Q: What is the starting design, and how does it sit on its target?

A: The target is a FkbM domain-containing methyltransferase protein from an unclassified Brevundimonas, and the binder is a 63-residue minibinder.

Target: MVKEFIDSDEYRVASEKRLMWGYTQFGELGMLLNRMCLRASPNPVVVDVGARGRERSNSFDLMRRFSWRGVLIEANPSLIPEIRRDFEGLDITLVEGAVSDYEGEADFHIGINDDVSSLNFENAHAWGDTTATIRVVVRRLASILEENNVPSDFGLLSIDLEGEDVRVLNDMIRNSEFRPRWIVIEASNNFLTRSLHQIGVDPLVAAQYEIVGQTVANLILERRA

Starting binder: MTRLERYRAMSPDEAMQALASDIIANSDLPDDEPADDGMTLDEKFALFKEFHEQLNAEQEAAR

Co-folded model of the target and the binder:
Amino acid sequence: MVKEFIDSDEYRVASEKRLMWGYTQFGELGMLLNRMCLRASPNPVVVDVGARGRERSNSFDLMRRFSWRGVLIEANPSLIPEIRRDFEGLDITLVEGAVSDYEGEADFHIGINDDVSSLNFENAHAWGDTTATIRVVVRRLASILEENNVPSDFGLLSIDLEGEDVRVLNDMIRNSEFRPRWIVIEASNNFLTRSLHQIGVDPLVAAQYEIVGQTVANLILERRA
Amino acid sequence: MTRLERYRAMSPDEAMQALASDIIANSDLPDDEPADDGMTLDEKFALFKEFHEQLNAEQEAAR
Repeated sequence: MVKEFIDSDEYRVASEKRLMWGYTQFGELGMLLNRMCLRASPNPVVVDVGARGRERSNSFDLMRRFSWRGVLIEANPSLIPEIRRDFEGLDITLVEGAVSDYEGEADFHIGINDDVSSLNFENAHAWGDTTATIRVVVRRLASILEENNVPSDFGLLSIDLEGEDVRVLNDMIRNSEFRPRWIVIEASNNFLTRSLHQIGVDPLVAAQYEIVGQTVANLILERRA
Repeated sequence: MTRLERYRAMSPDEAMQALASDIIANSDLPDDEPADDGMTLDEKFALFKEFHEQLNAEQEAAR
């Protein structure tokens, strides 16, 4: 089971060394390399929603090794200096704010472990005490992408939000022309996900994307030809 | 023949497939530590990128 491995001493030691498959969480880069062999290069832009520092980043190696541009979006202001330090010298646009299916402001609940997490109070309290609640700007993903001149056919969208992942994906696909070549999205509640309908995505997502890989924590989706 | 020479003797798409397989197989090594074939992960990624750029240029020219 993924949980038993994550709790093991073996996982802890590997995670502390940060040598488990570059900087991605569970080998997402390797699956992307295999897909890159089969396709002409996409527009070399990665969008990382819920970005953190380089540890467990799905975007860092694309920028570092392949010179992609990164648009990194993070709501927790305490993580911003770490992101700037970790990605120093790389081509990034850093956007501070929360992402959802609406524009506005909201309370953002920060848990005791400083994991960004959630516009949802219940998700932020999953690990006990909340250390802070702050007001944040909330933006739709497509608005951020348009303002930052992201091409509609950009290379990779990585979403790592606590509970908002599918909502954000659905909103972008329904309400914009943005269609990245690949999407990495969390789906760790299943051993094997065979259909996009199992994770609650909009039918337009399932019509335009197929599952081409799965790690212990993420699905890798590729836009249909 | 060195590993590098082998990669350069392949077509770009064949070299990329071999490099991806070799990178995955050696993913637990530090970036700058040579594998048994004498190449580091850093060198393999750089070469993968080189072949990918070549493949893209060839596809652009064919359009």

The structures and binding changes all come from a computational model assessing predicted interfaces, not from measurement. The binder's second and third helices cover a largely hydrophobic patch, including the target's Leu29, Leu33, Met36, Cys37 and Phe66. At its edges, binder aspartates pair with the target's Arg64 and Arg65, and polar side chains hydrogen-bond to its Ser41. Edits are always to the binder and contacts are with the target; the parent is the best design so far.

Q: What happens with tyrosine in place of both Phe45 and Asn56?

A: In the third helix, Phe45 rests on Leu29, Leu33, Arg65 and Phe66, while Asn56 hydrogen-bonds to Ser41. Predicted affinity is about the same, so the parent stays. Tyr45 keeps those neighbours, and Tyr56 bonds to the backbone of Cys37 and Arg39, perhaps offsetting the lost bonds.

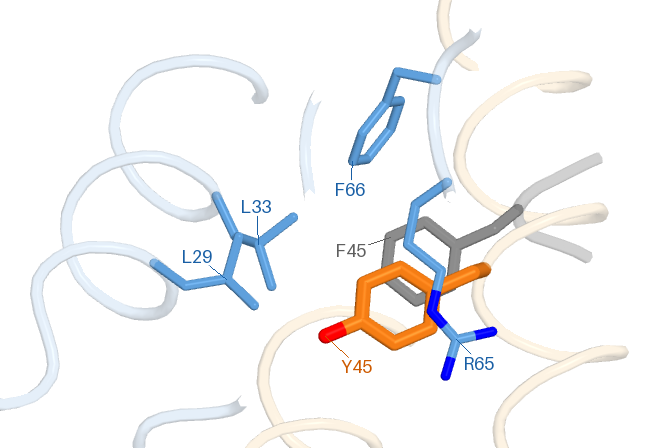
Tyrosine in place of Phe45 near Leu29, Leu33, Arg65 and Phe66, with the old side chain gray, the new one orange and target residues blue. Each close-up shows one of several predicted models, with close polar atoms joined by dashes; the description keeps to bonds found in a majority of the models.

Q: Glutamate in place of Asp28, and threonine in place of His52?

A: Asp28, in a loop, has no lasting contact; His52, in the third helix, touches Met36 and hydrogen-bonds to Ser41. The mutant is a far poorer predicted binder, with no reliable placement on the target. Threonine may be too short to stand in for histidine, though neither edit is isolated.

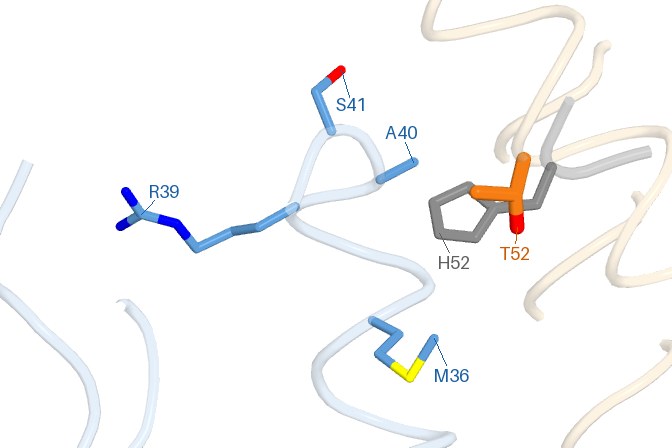
Threonine in place of His52, near Met36 and Ser41.

Q: Glycine in place of Asp28, and phenylalanine in place of Leu55?

A: Neither the loop aspartate nor the third-helix leucine holds a steady contact. Predicted binding is stronger, and this becomes the parent. Gly28 stays free, while Phe55 lies against Leu38, Arg39 and Ala40. Elsewhere, binder Leu41 gains Phe26, and Asp42 gains a salt bridge to Arg64. The ring plausibly extends the buried surface, but glycine's flexibility could also contribute.

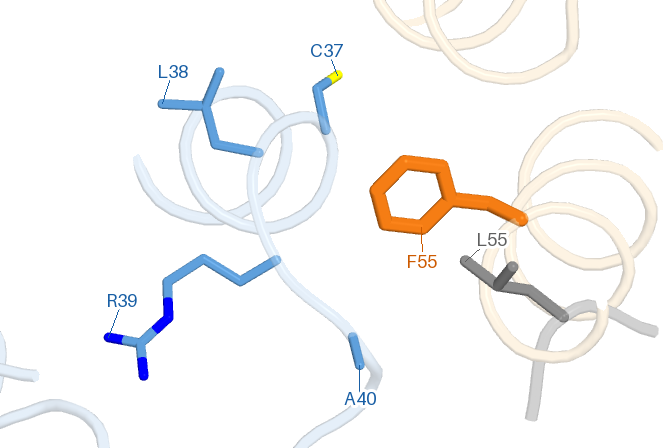
Phenylalanine in place of Leu55, beside Leu38, Arg39 and Ala40.

Q: Threonine in place of both Ser11 and Asn56?

A: Ser11 sits in a loop without steady contact; Asn56 touches Ala40 and bonds to Ser41's side chain and backbone. The predicted effect is large and positive, so both edits are carried forward. Thr11 remains unengaged, and Thr56 keeps the packing but only the backbone bond. The contacts do not explain the gain.

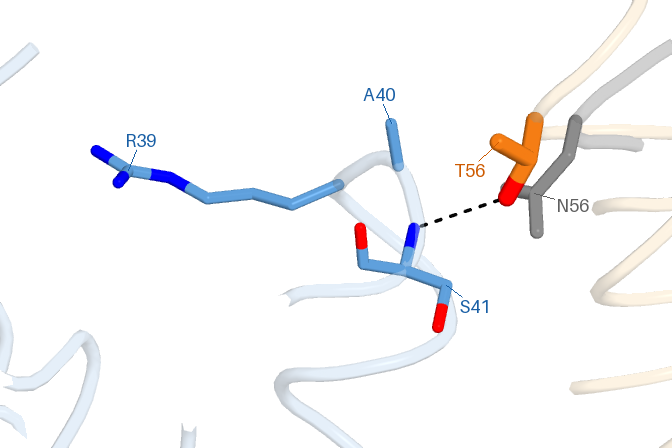
Threonine in place of Asn56, beside Ala40 and Ser41.

Q: Glutamate in place of Gln17, and phenylalanine in place of His52?

A: Gln17, in the second helix, leans on Cys37. His52 now bonds to the backbone of Met36 and Arg39. Predicted affinity is much lower, and the model finds no convincing arrangement. Phenylalanine cannot make those bonds, and a charge beside Cys37 may cost something too.

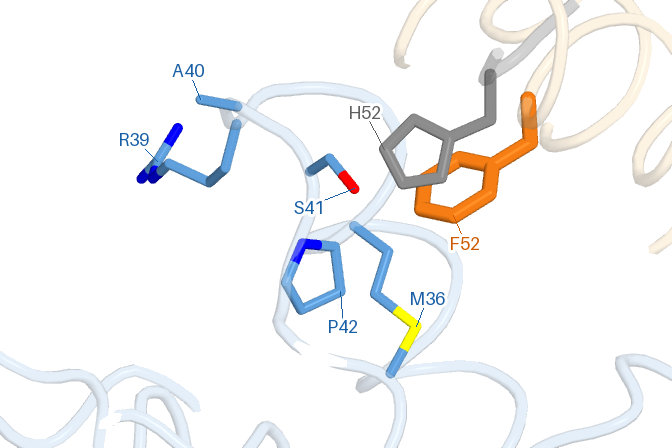
Phenylalanine in place of His52, near Met36, Arg39 and Ser41.

Q: Glutamate in place of Phe48, and proline in place of Gln59?

A: Both lie in the third helix, Phe48 against Leu33, Met36, Cys37 and Phe66, and Gln59 just grazing Ala40. The pair is predicted to impair binding severely, leaving the binder's position uncertain. Burying a charge and putting proline in a helix are both likely penalties.

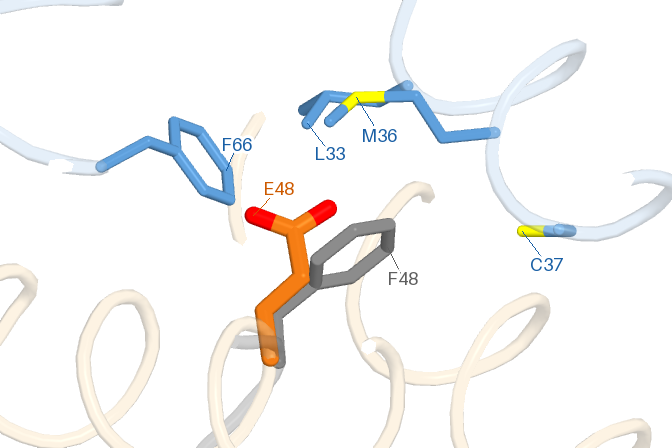
Glutamate in place of Phe48, overlaid on the parent's pose near Leu33, Met36, Cys37 and Phe66.

Q: Histidine in place of Phe45, and leucine in place of Phe55?

A: Phe45 now touches Phe26 as well as its original neighbours, and Phe55 covers Leu38 and Arg39. Predicted binding is far weaker, with no dependable pose. Histidine is probably too polar for this hollow, and leucine gives up the ring's reach.

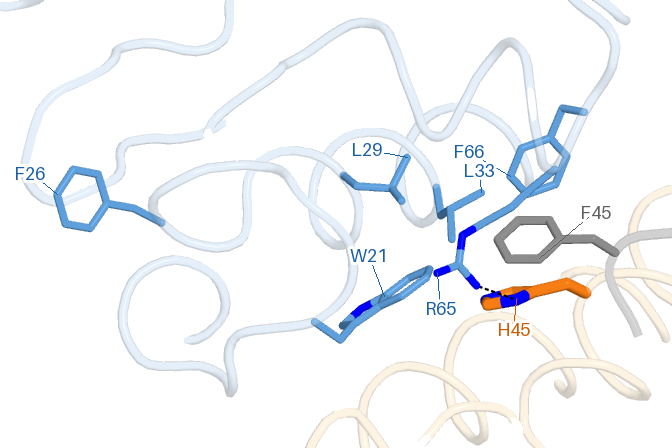
Histidine in place of Phe45, among Phe26, Leu29, Leu33 and Phe66.

Q: Leucine in place of Phe45, and asparagine in place of Phe55?

A: These replace the same rings, over the hydrophobic patch and over Leu38 and Arg39. The predicted effect is strongly negative, and no trustworthy complex emerges. Hydrophobicity alone may not suffice at 45, but the simultaneous loss of Phe55 clouds that reading.

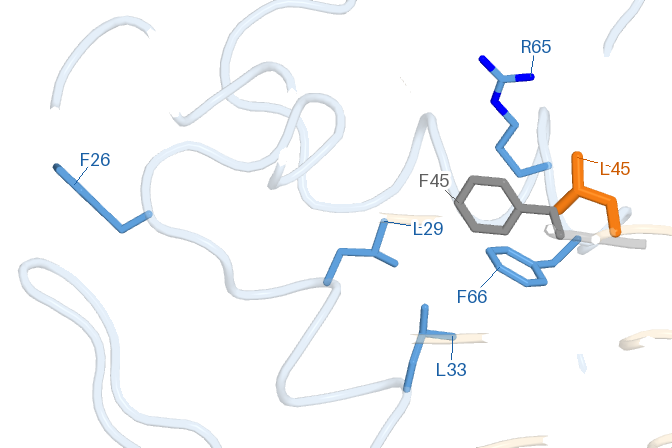
Leucine in place of Phe45, among Phe26, Leu29, Leu33 and Phe66.

Q: Tryptophan in place of Phe45, and arginine in place of Thr56?

A: Phe45 fills the hollow by Leu29 and Leu33; Thr56 touches Ala40 and bonds to Ser41's backbone. This is a much poorer predicted binder, which the model cannot place with confidence. Tryptophan may be too bulky, and arginine adds positive charge near the target's Arg39.

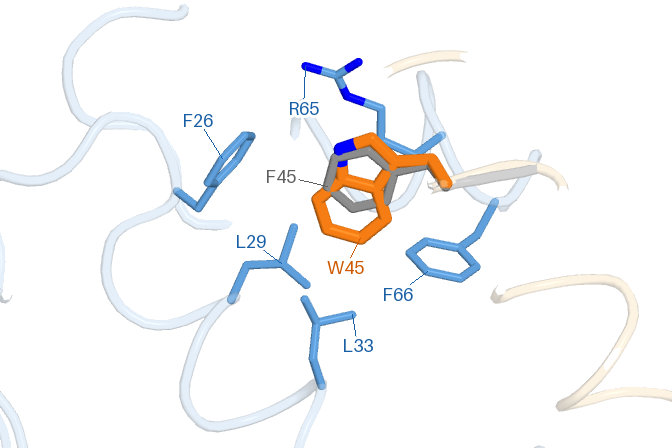
Tryptophan in place of Phe45, overlaid on the parent's pose near Phe26, Leu29, Leu33 and Phe66.

Q: Leucine in place of Ile24, and isoleucine in place of the binder's Leu29?

A: Ile24, in the second helix, sits on Gly30, and the loop leucine brushes Gln25. Predicted affinity is lower. Leu24 still meets Gly30, but Ile29 has no steady partner, and the binder shifts, its Ile23, Ser27 and Leu41 leaving Phe26. Altered branching may disturb the close fit.

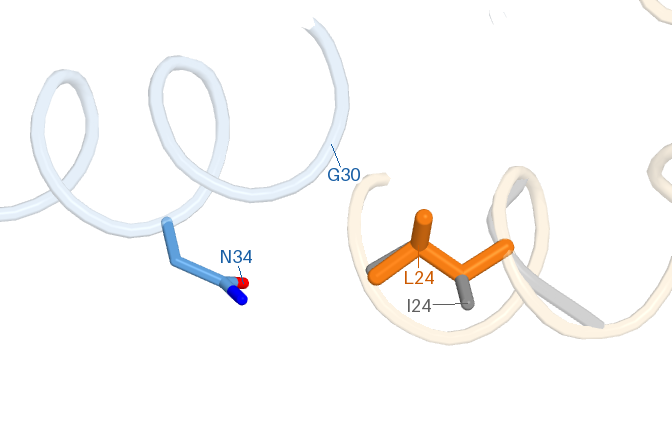
Leucine in place of Ile24 near Gly30 and Asn34, with the parent overlaid on the new pose.

Q: Histidine in place of both Gly28 and Phe55?

A: Gly28 has no steady partner, while Phe55 rests on Leu38 and Arg39. Predicted binding is much weaker. His28 is also unengaged, and His55 only skims Cys37 through Ala40. That suggests a larger, nonpolar ring packs better here, though losing glycine could matter too.

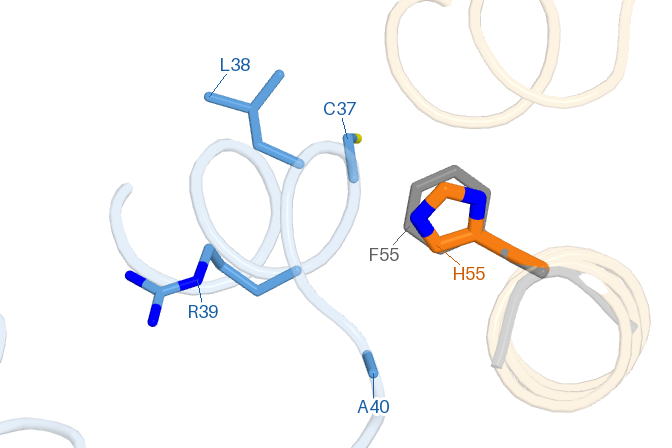
Histidine in place of Phe55, beside Cys37, Leu38, Arg39 and Ala40.

Q: Tyrosine in place of Phe45, and arginine in place of Lys49?

A: Both third-helix residues touch Phe66, with Phe45 also reaching Phe26, Leu29, Leu33 and Arg65. The edits are predicted to impair binding. Arg49 adds a bond to Arg65's backbone, but Tyr45 and the binder's Ile23, Ser27 and Leu41 lose Phe26. Tyrosine appeared tolerable earlier, in a parent lacking that contact, so either context or the arginine may be responsible.

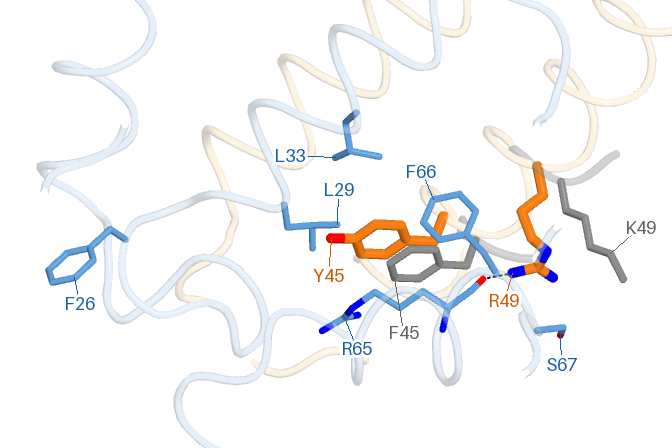
Tyrosine in place of Phe45 and arginine in place of Lys49, near Phe26, Arg65 and Phe66.

Q: Asparagine in place of Asp31, and glutamine in place of Asp42?

A: Asp31 in the loop and Asp42 in the third helix each form salt bridges with Arg64 and Arg65. Predicted affinity is far lower, with no credible pose. Neutral amides can hydrogen-bond but cannot balance the arginines, so at least one negative charge seems necessary.

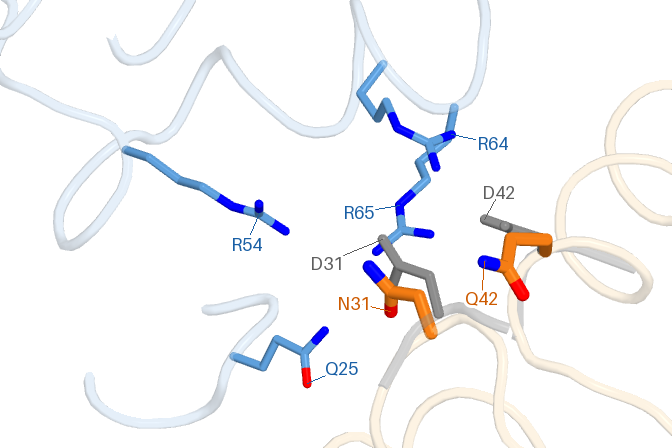
Asparagine in place of Asp31 and glutamine in place of Asp42, overlaid on the parent's pose near Arg64 and Arg65.

Q: Asparagine in place of His52, and glutamate in place of Gln54?

A: His52 bonds to the backbone of Met36 and Arg39; Gln54, on the same helix, has no regular contact. Predicted binding is essentially unchanged, and the parent stays. Asn52 only grazes Met36 and Ser41, and Glu54 remains free. The binder loses several Phe26 contacts but gains Trp21 through Ile23, Ser27 and Phe45, which may compensate. Histidine's bonds therefore seem dispensable, and its polarity or shape may matter more.

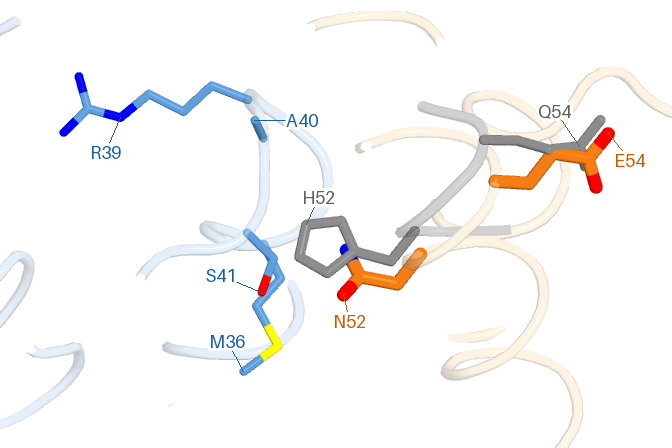
Asparagine in place of His52 and glutamate in place of Gln54, with Met36, Arg39 and Ser41.

Q: Tryptophan in place of Phe45, and leucine in place of His52?

A: Phe45 spans the patch from Phe26 to Phe66, and His52 lies against Met36 and Ser41. The predicted effect is negative and large. The binder moves: Trp45 gains Trp21 but loses Phe26 and Leu33, and Leu52 touches only Cys37. Extra bulk and lost polarity could each unseat the helix.

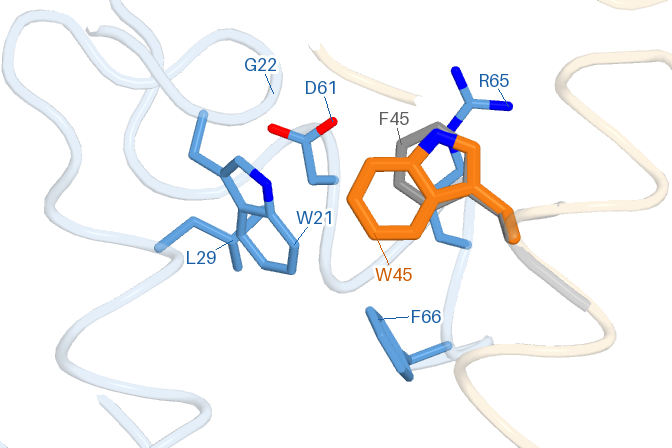
Tryptophan in place of Phe45 near Trp21, Leu29 and Phe66, with the parent overlaid on the new pose.

Q: Tyrosine in place of Ile23, and lysine in place of Leu41?

A: Ile23, in the second helix, touches Phe26 and Leu33; Leu41, in the third, touches Phe26. Predicted binding is far weaker. In a shifted pose, Tyr23 meets Leu29, Gly30 and Leu33, and Lys41 hardly reaches Arg65. Contact with Phe26 is lost, as is Asp42's salt bridge to Arg64. Tyrosine may crowd the interface, while lysine brings like charge toward the arginines.

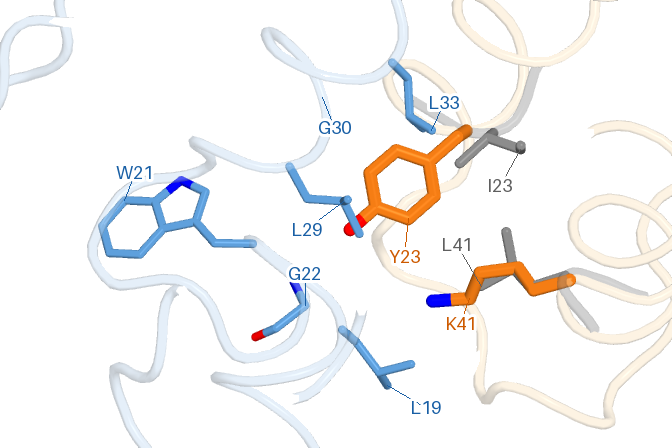
Tyrosine in place of Ile23 and lysine in place of Leu41, near Leu29, Gly30 and Leu33, with the parent overlaid on the new pose.

Q: Which design is best overall?

A: The one with Thr11, Gly28, Phe55 and Thr56. It is a far better predicted binder than the start, with a confidently modelled interface.

Final binder: MTRLERYRAMTPDEAMQALASDIIANSGLPDDEPADDGMTLDEKFALFKEFHEQFTAEQEAAR

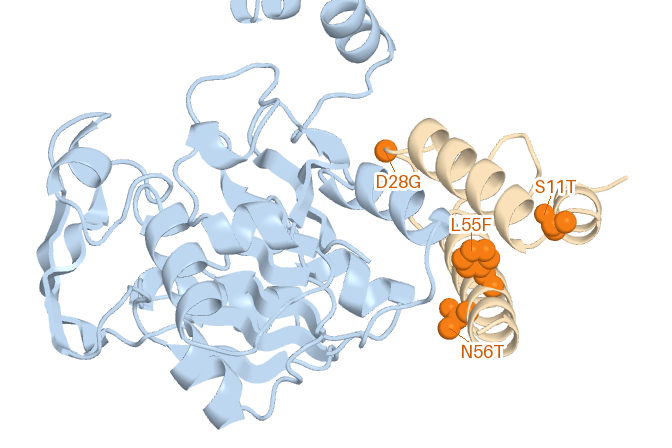
The final complex, with the target pale blue, the binder pale orange and the side chains that differ from the start as orange spheres.

Q: What does this target want from a binder?

A: Because edits come in pairs, single-position preferences are inferences. The predictions favor phenylalanines at binder positions 45 and 48 over the patch around Leu33 and Phe66, flanked by aliphatic Ile23, Ile24 and Leu41. They favor aspartates at 31 and 42 facing Arg64 and Arg65. Along the target's Met36 to Ser41 stretch, they favor histidine or asparagine at 52, phenylalanine at 55 and threonine at 56. They disfavor charge in the hydrophobic patch, a smaller or much bulkier residue at 45, a nonpolar one at 52, and neutralizing both aspartates.